Target, the Brevibacillus UPF0102 protein BRLA_c033240: MTDRRRLIGQIGESRACDYLESLGYSIIGRNVRLSQGEIDIIAMEQRTVVFVEVRSRIGKKGVTPRYGSPVESITPRKQQKLRQLALAYLQNHTQSYDSFRIDAIAVWIPPDLSLSGEGLEHYKCI

Starting nanobody, numbered sequentially rather than by an antibody scheme: QVQLVESGGGLVQAGGSLRLSCAASGFTVSKREMHWYRQAPGKEREWVAAIIGSNGDTHYADSVKGRFTISRDNAKNTVYLQMNSLKPEDTAVYYCNVGGFYIAGYFKSYWGQGTQVTVSA

The predicted pose of the binder on its target:
């Protein structure tokens, strides 16, 4: 992975966490490694455990075509993988919860990496 | 209030070194994405380096990779830019930047005042 791609991914994840916290979510894990793979963000919305896949894109929300949306880039195979990772995590952790879900967050990052405007789309229950 | 105060700029000969500091208040540097940018006269501001979040991963623009090192001291809530092997092309005002504030549908960042670095041939 190039340093630039790694940087953009880390910026996207950091901004996704700030967004979730601004909505009252608690972040309980980032880049959580399991034997089967890695989960980008694990958060709590009240009593729901939310597993979040983050996709970062160079561009500007509303200007860059939506064909690069998380729905198009998160295949059924990836969704199955995310579900397997979520269940593995829950099996090995003791936090109290009522339900869980899997979300995707797309983060739009300008080429100069600056923060400006609306730069995020949140897709619940993918 | 969020504040960023840069210091450590100055005049140096090519091949020399400087260490810039960015003292932060109003937030915790280890919880945010911290960046250095620079702007030379007549040019657009360009990104230089970043240190991001809880794991403290560092990233550099190609033009400074191997010569500059970004770091932080969480106890002092301060970010540094160690600049070695300086070239005249590094002459610019250097700015500290913090991002990741999501407020009412909008991402916001904050900038310091800048510190001048001048590298003579």

The target site spans a helical stretch from D3 to S22, strand residue R30 with neighbouring N31, and a loop from D112 to G117. Initially, binder R32 and E33 form salt bridges with target D18 and R15. The binder's CDR2 sits around target Q10, while its framework and CDR3 meet the target loop. All structures and binding effects here are computed and would need experimental confirmation.

## Trial 1: positions 33 and 102

Does E33P+Y102M hurt binding? Yes, predicted binding suffers badly, and no reliable pose emerges. Proline in CDR1 cannot keep the salt bridge to target R15, while methionine in CDR3 replaces a ring resting on target Y19 and S22. Either could be responsible.

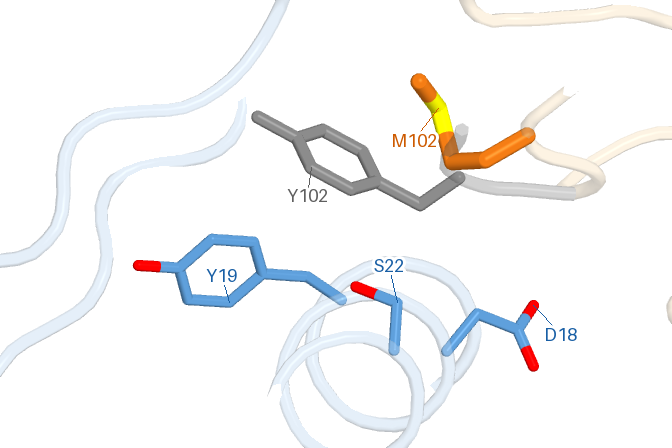
Y102M near target D18, Y19 and S22, with the variant laid onto the earlier pose (old side chain gray, new orange, target blue). Dashes in these pictures mark polar contacts in a single prediction; the text follows the consensus of the predictions, so the two can differ.

## Trial 2: positions 33 and 59

Should E33W+H59L bind worse than the current lead? Yes, far worse in the prediction, with no dependable pose. Tryptophan removes the charge facing target R15, and leucine in CDR2 cannot make histidine's hydrogen bonds to target D3 and Q10.

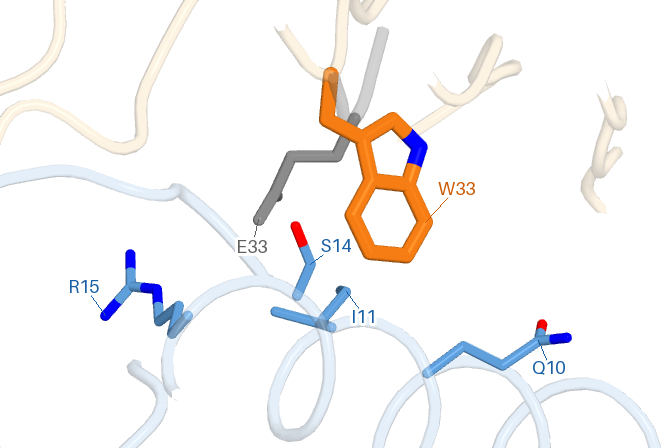
E33W beside target Q10, I11, S14 and R15.

## Trial 3: position 100

Does G100D improve binding, or is it a liability? It is a predicted liability. This CDR3 glycine grazes target D18 and L115. Aspartate only skims target S14, R15 and D18, and binder S109 loses target L115. Although binder Y102 gains contact with target D18, the added side chain may disturb CDR3.

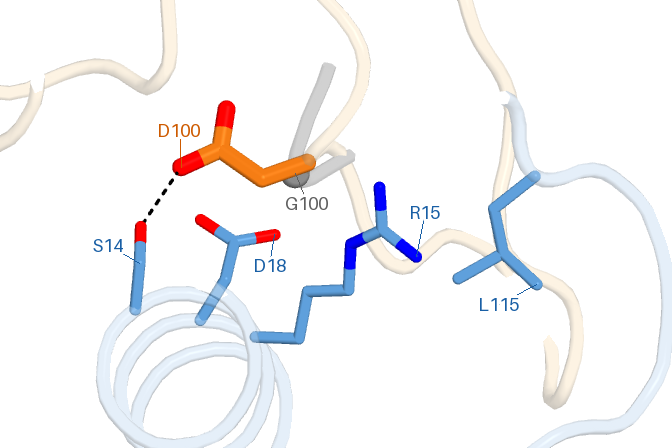
G100D among target S14, R15, D18 and L115.

## Trial 4: position 54

Does S54G bind more tightly or more loosely than the current lead? Neither; it is predicted to bind about as well, and is not kept. Neither residue makes lasting target contact from this CDR2 position, so the serine hydroxyl seems to contribute little.

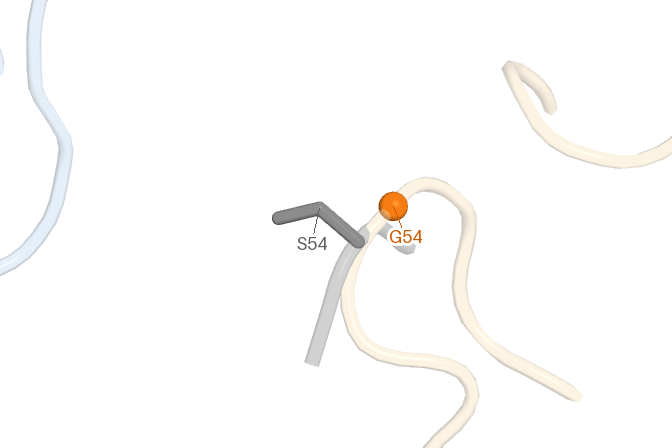
S54G, with no target residue close enough to draw.

## Trial 5: positions 59, 102 and 107

Is there any benefit from H59E+Y102M+F107W? None; the predicted loss is large and the pose uncertain. Glutamate could repel target D3, methionine removes the ring beside target Y19, and tryptophan may crowd the space phenylalanine fills against target R15, L115 and L120. These effects cannot be separated.

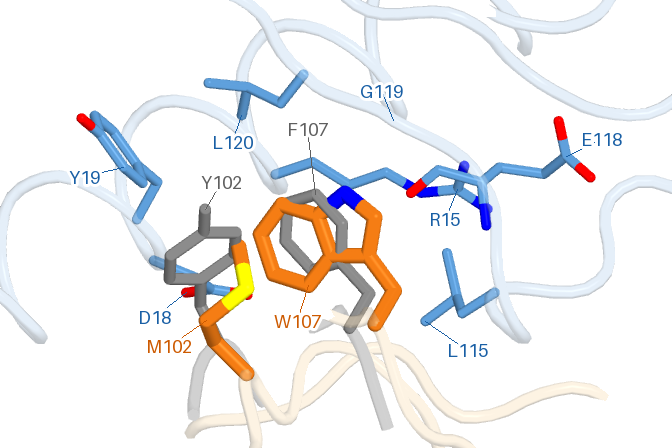
F107W and Y102M with target R15, D18, Y19, L115 and L120.

## Trial 6: position 33

Does E33W hurt binding on its own? Yes, predicted binding suffers severely, again without a trustworthy pose. A bulky, neutral ring probably suits this spot poorly compared with the acid that pairs with target R15. This mutation could explain trial 2 by itself, leaving the effect of H59L unknown.

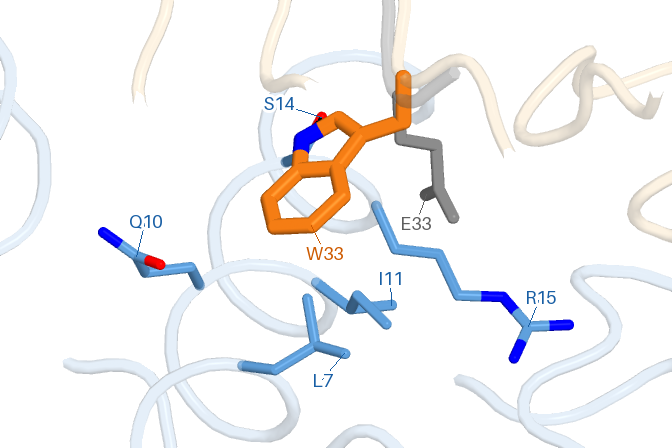
E33W near target L7, Q10, I11, S14 and R15.

## Trial 7: position 100

Should G100E bind worse than the current lead? Yes, it is expected to be much worse. Where glycine makes only glancing contact, glutamate lies against target R15, S116 and G117 and hydrogen bonds to the G117 backbone. These gains do not explain the result. As with aspartate, binder S109 loses target L115, suggesting that CDR3 needs glycine's small size or flexibility here.

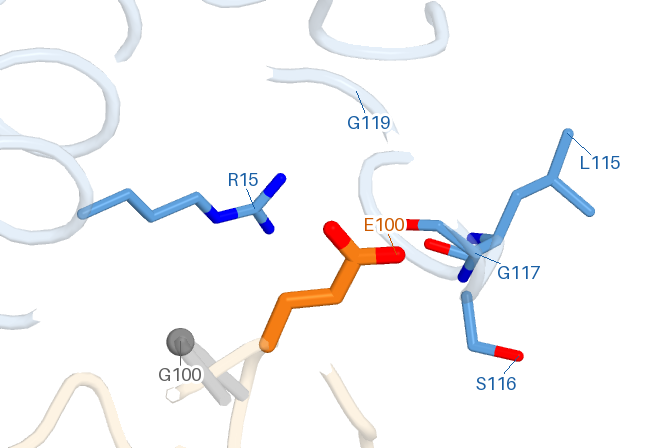
G100E near target R15 and L115 to G117, with the old binder laid onto the new pose.

## Trial 8: positions 54 and 104

Is S54W+A104P an improvement or a liability? It improves predicted binding and becomes the current lead. Tryptophan reaches target R30 and N31, which serine does not, and its broad ring suits an arginine side chain. Position 104 stays off the target, but proline may stiffen CDR3, where binder Y102 and S109 gain backbone hydrogen bonds to target D18 and S116, respectively. Either mutation may contribute.

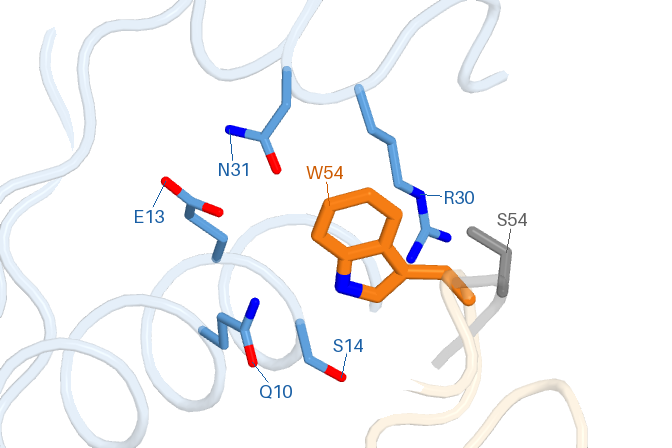
S54W with target Q10, S14, R30 and N31.

## Trial 9: positions 105 and 108

Does G105L+K108H bind more tightly or more loosely? More loosely than the current lead, by prediction. Before and after, binder position 105 just brushes target E118 and G119, and position 108 brushes target S116. The contacts offer no explanation, though losing glycine might restrict CDR3.

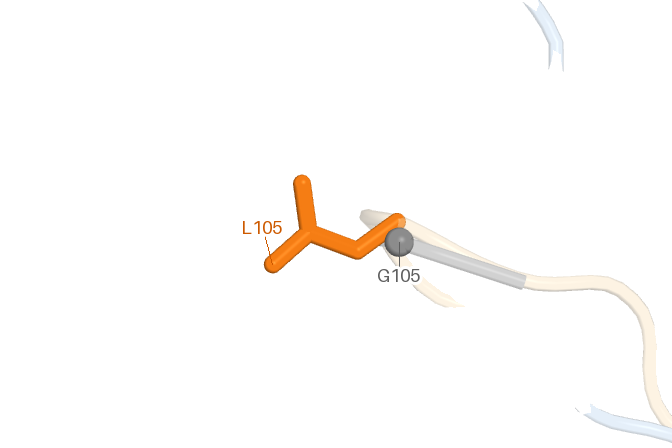
G105L, with no target residue within drawing range.

## Trial 10: positions 97 and 105

Does N97R+G105K bring any benefit? No, it is a predicted liability. Arginine presses against target L115, which asparagine only skims, but lysine stays loosely beside target E118 and binder F107 loses target G119. Both variants replacing binder G105 fare worse, hinting that glycine matters, though neither isolates it.

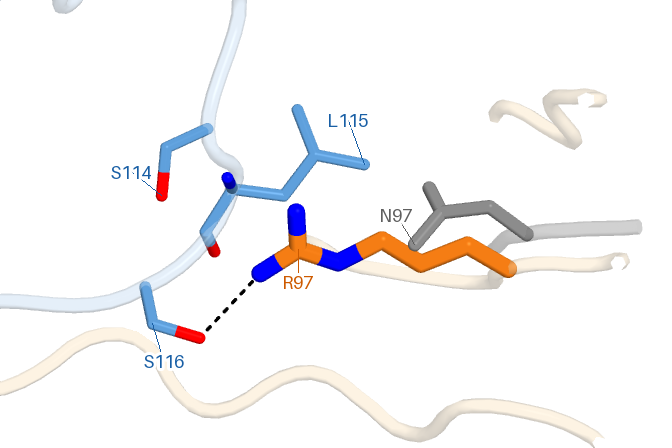
N97R beside target S114, L115 and S116.

## Trial 11: position 52

Does I52E hurt binding? Yes, the predicted damage is large, and no credible pose remains. This CDR2 isoleucine rests against target Q10, near the nonpolar L7 and I11. Burying a charge there is probably costly.

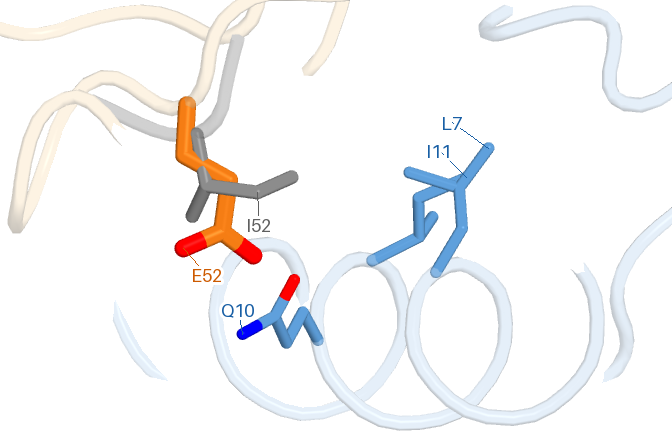
I52E facing target L7, Q10 and I11.

## Trial 12: positions 52 and 107

Should I52L+F107L bind worse than the current lead? Yes, it is modelled as worse. Binder L52 still meets target Q10. Binder L107 touches target R15 and L115, but lacks phenylalanine's contacts with target G119 and L120 and its backbone hydrogen bond to target G117. The smaller side chain may anchor CDR3 less well, although I52L could share the blame.

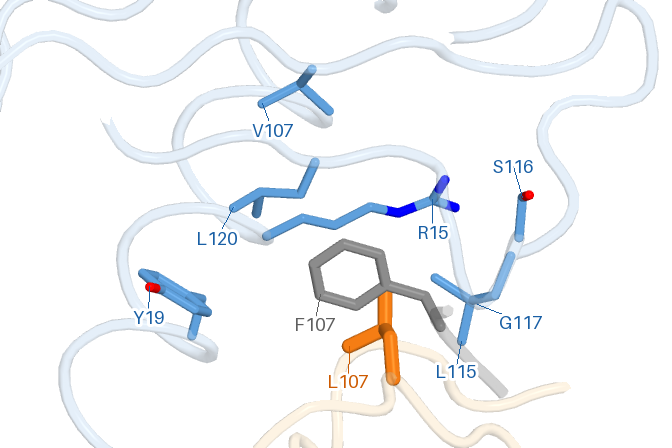
F107L among target R15, Y19, L115, G117 and L120.

## Trial 13: positions 33, 99 and 101

Does E33D+G99A+F101Y help, or is it a liability? It helps predicted binding, and all three mutations enter the current lead. The shorter aspartate trades the target R15 salt bridge and I11 contact for a hydrogen bond to target S14, while binder H35 picks up target I11. Alanine reaches target L115, unlike glycine. Tyrosine makes no lasting contact where phenylalanine grazes target D18. Credit cannot be divided, but that salt bridge appears dispensable.

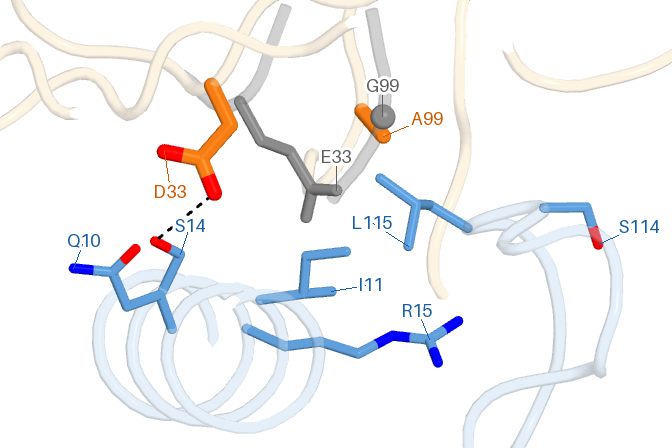
E33D and G99A with target I11, S14, R15 and L115.

## Trial 14: position 52

Does I52R bind more tightly or more loosely? Far more loosely, in the prediction. Arginine still touches target Q10, but binder D57 loses its hydrogen bond to that residue, and binder Y37 loses its bond to the target D112 backbone. With both charges faring badly, this position seems to need a compact nonpolar side chain.

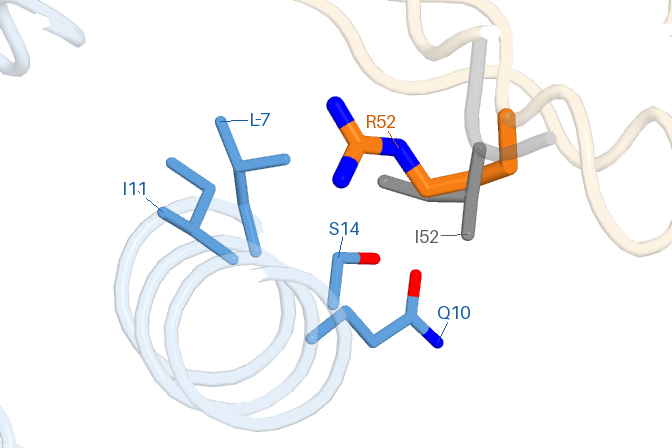
I52R near target L7, Q10, I11 and S14.

## Trial 15: positions 102 and 108

Is anything gained from Y102W+K108T? No predicted benefit and no harm, so the current lead stays. Tryptophan keeps target Y19 and S22 and exchanges target D18 for L120. Threonine, like lysine, remains marginal near target S116, and binder H35 loses target I11. The gains and losses may cancel.

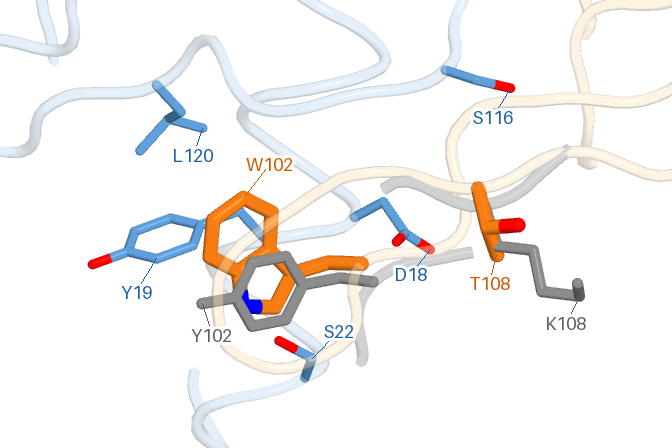
Y102W and K108T with target D18, Y19, S22, S116 and L120.

## Trial 16: position 108

Does K108G hurt binding? No, it is predicted to help, and joins the current lead. Lysine only brushes target S116 and glycine makes no lasting contact, so the gain looks indirect. Binder Y101 now settles against target D18 and Y19, while binder A99, Y102 and Y106 release target L115, Y19 and G117, respectively. Glycine may let CDR3 reseat itself.

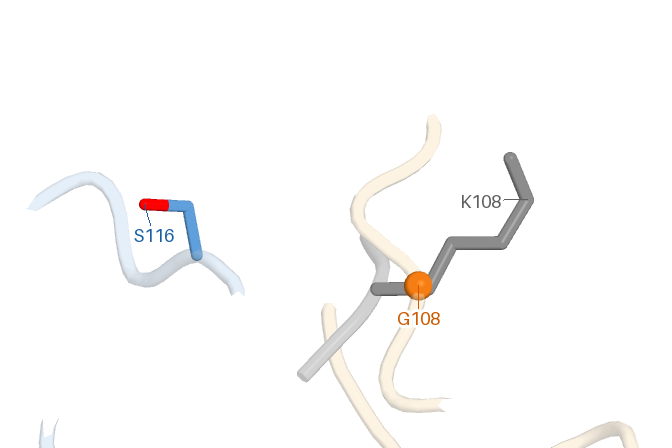
K108G beside target S116.

## Trial 17: position 101

Should Y101L bind worse than the current lead? Yes, predicted binding is weaker. Tyrosine now hydrogen bonds to target R15, bonds through its backbone to target D18, and lies against target D18, Y19 and S22. Leucine keeps none of this, and binder F107 loses target L115. A ring with a polar tip seems better suited to this mixed surface.

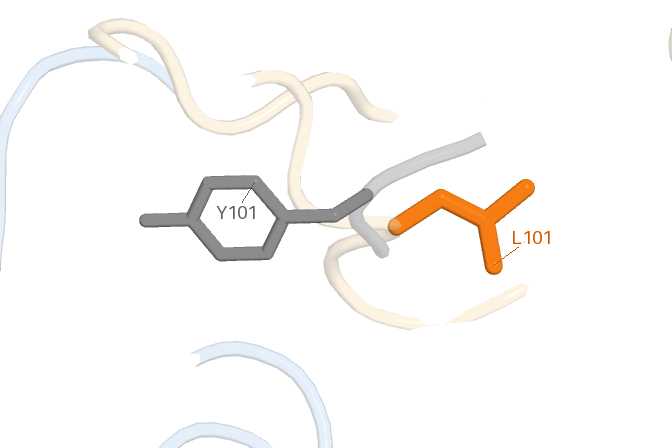
Y101L, with the old binder laid onto the new pose and no target residue close enough to draw.

## Trial 18: positions 101 and 107

Is Y101I+F107P an improvement or a liability? It is a computed liability. Isoleucine loses tyrosine's hold on the target helix, and proline gives up phenylalanine's contacts with target R15 and L115 to G117. Binder A99 and Y102 regain target L115 and S22, apparently too little to replace both rings.

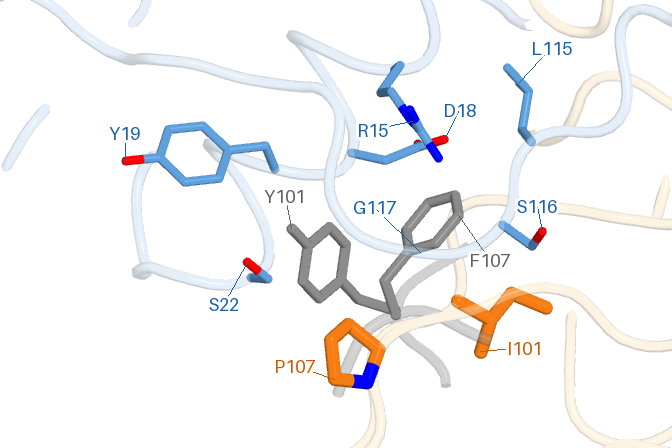
Y101I and F107P with target R15, D18, Y19, S22 and L115 to G117.

## The best design

The best design comes from trial 16 and carries E33D+S54W+G99A+F101Y+A104P+K108G. Its predicted binding is far better than the start's, with a confidently modelled interface.

Final sequence: QVQLVESGGGLVQAGGSLRLSCAASGFTVSKRDMHWYRQAPGKEREWVAAIIGWNGDTHYADSVKGRFTISRDNAKNTVYLQMNSLKPEDTAVYYCNVAGYYIPGYFGSYWGQGTQVTVSA

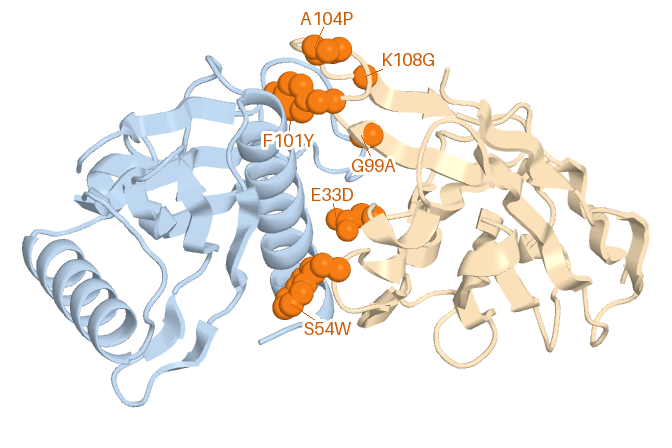
The final complex, with the target pale blue, the binder pale orange and the mutated side chains as orange spheres.

## What does this target want?

Along the target helix, the predictions favor a small acid at binder position 33 facing target S14, isoleucine at 52 against target Q10, and tyrosine at 101 across target R15, D18, Y19 and S22. Binder R32 and D57 supply salt bridges to target D18 and R6, binder H59 hydrogen bonds to target D3 and Q10, and binder H35 and W47 cover target I11 and L7.

At the target loop, the favored design places binder F107 against target L115 to G117, with binder Y37 and S109 hydrogen bonding to the target backbone and binder W111 against target S114. Binder W54 extends the interface to target R30 and N31, though its benefit is never separated from that of P104.

Within CDR3, the predictions favor glycine at 100 and 108 and, less certainly, at 105. They argue against tryptophan at binder position 33, either charge at 52, acids at 100, and aliphatic replacements for the rings at 101 and probably 107.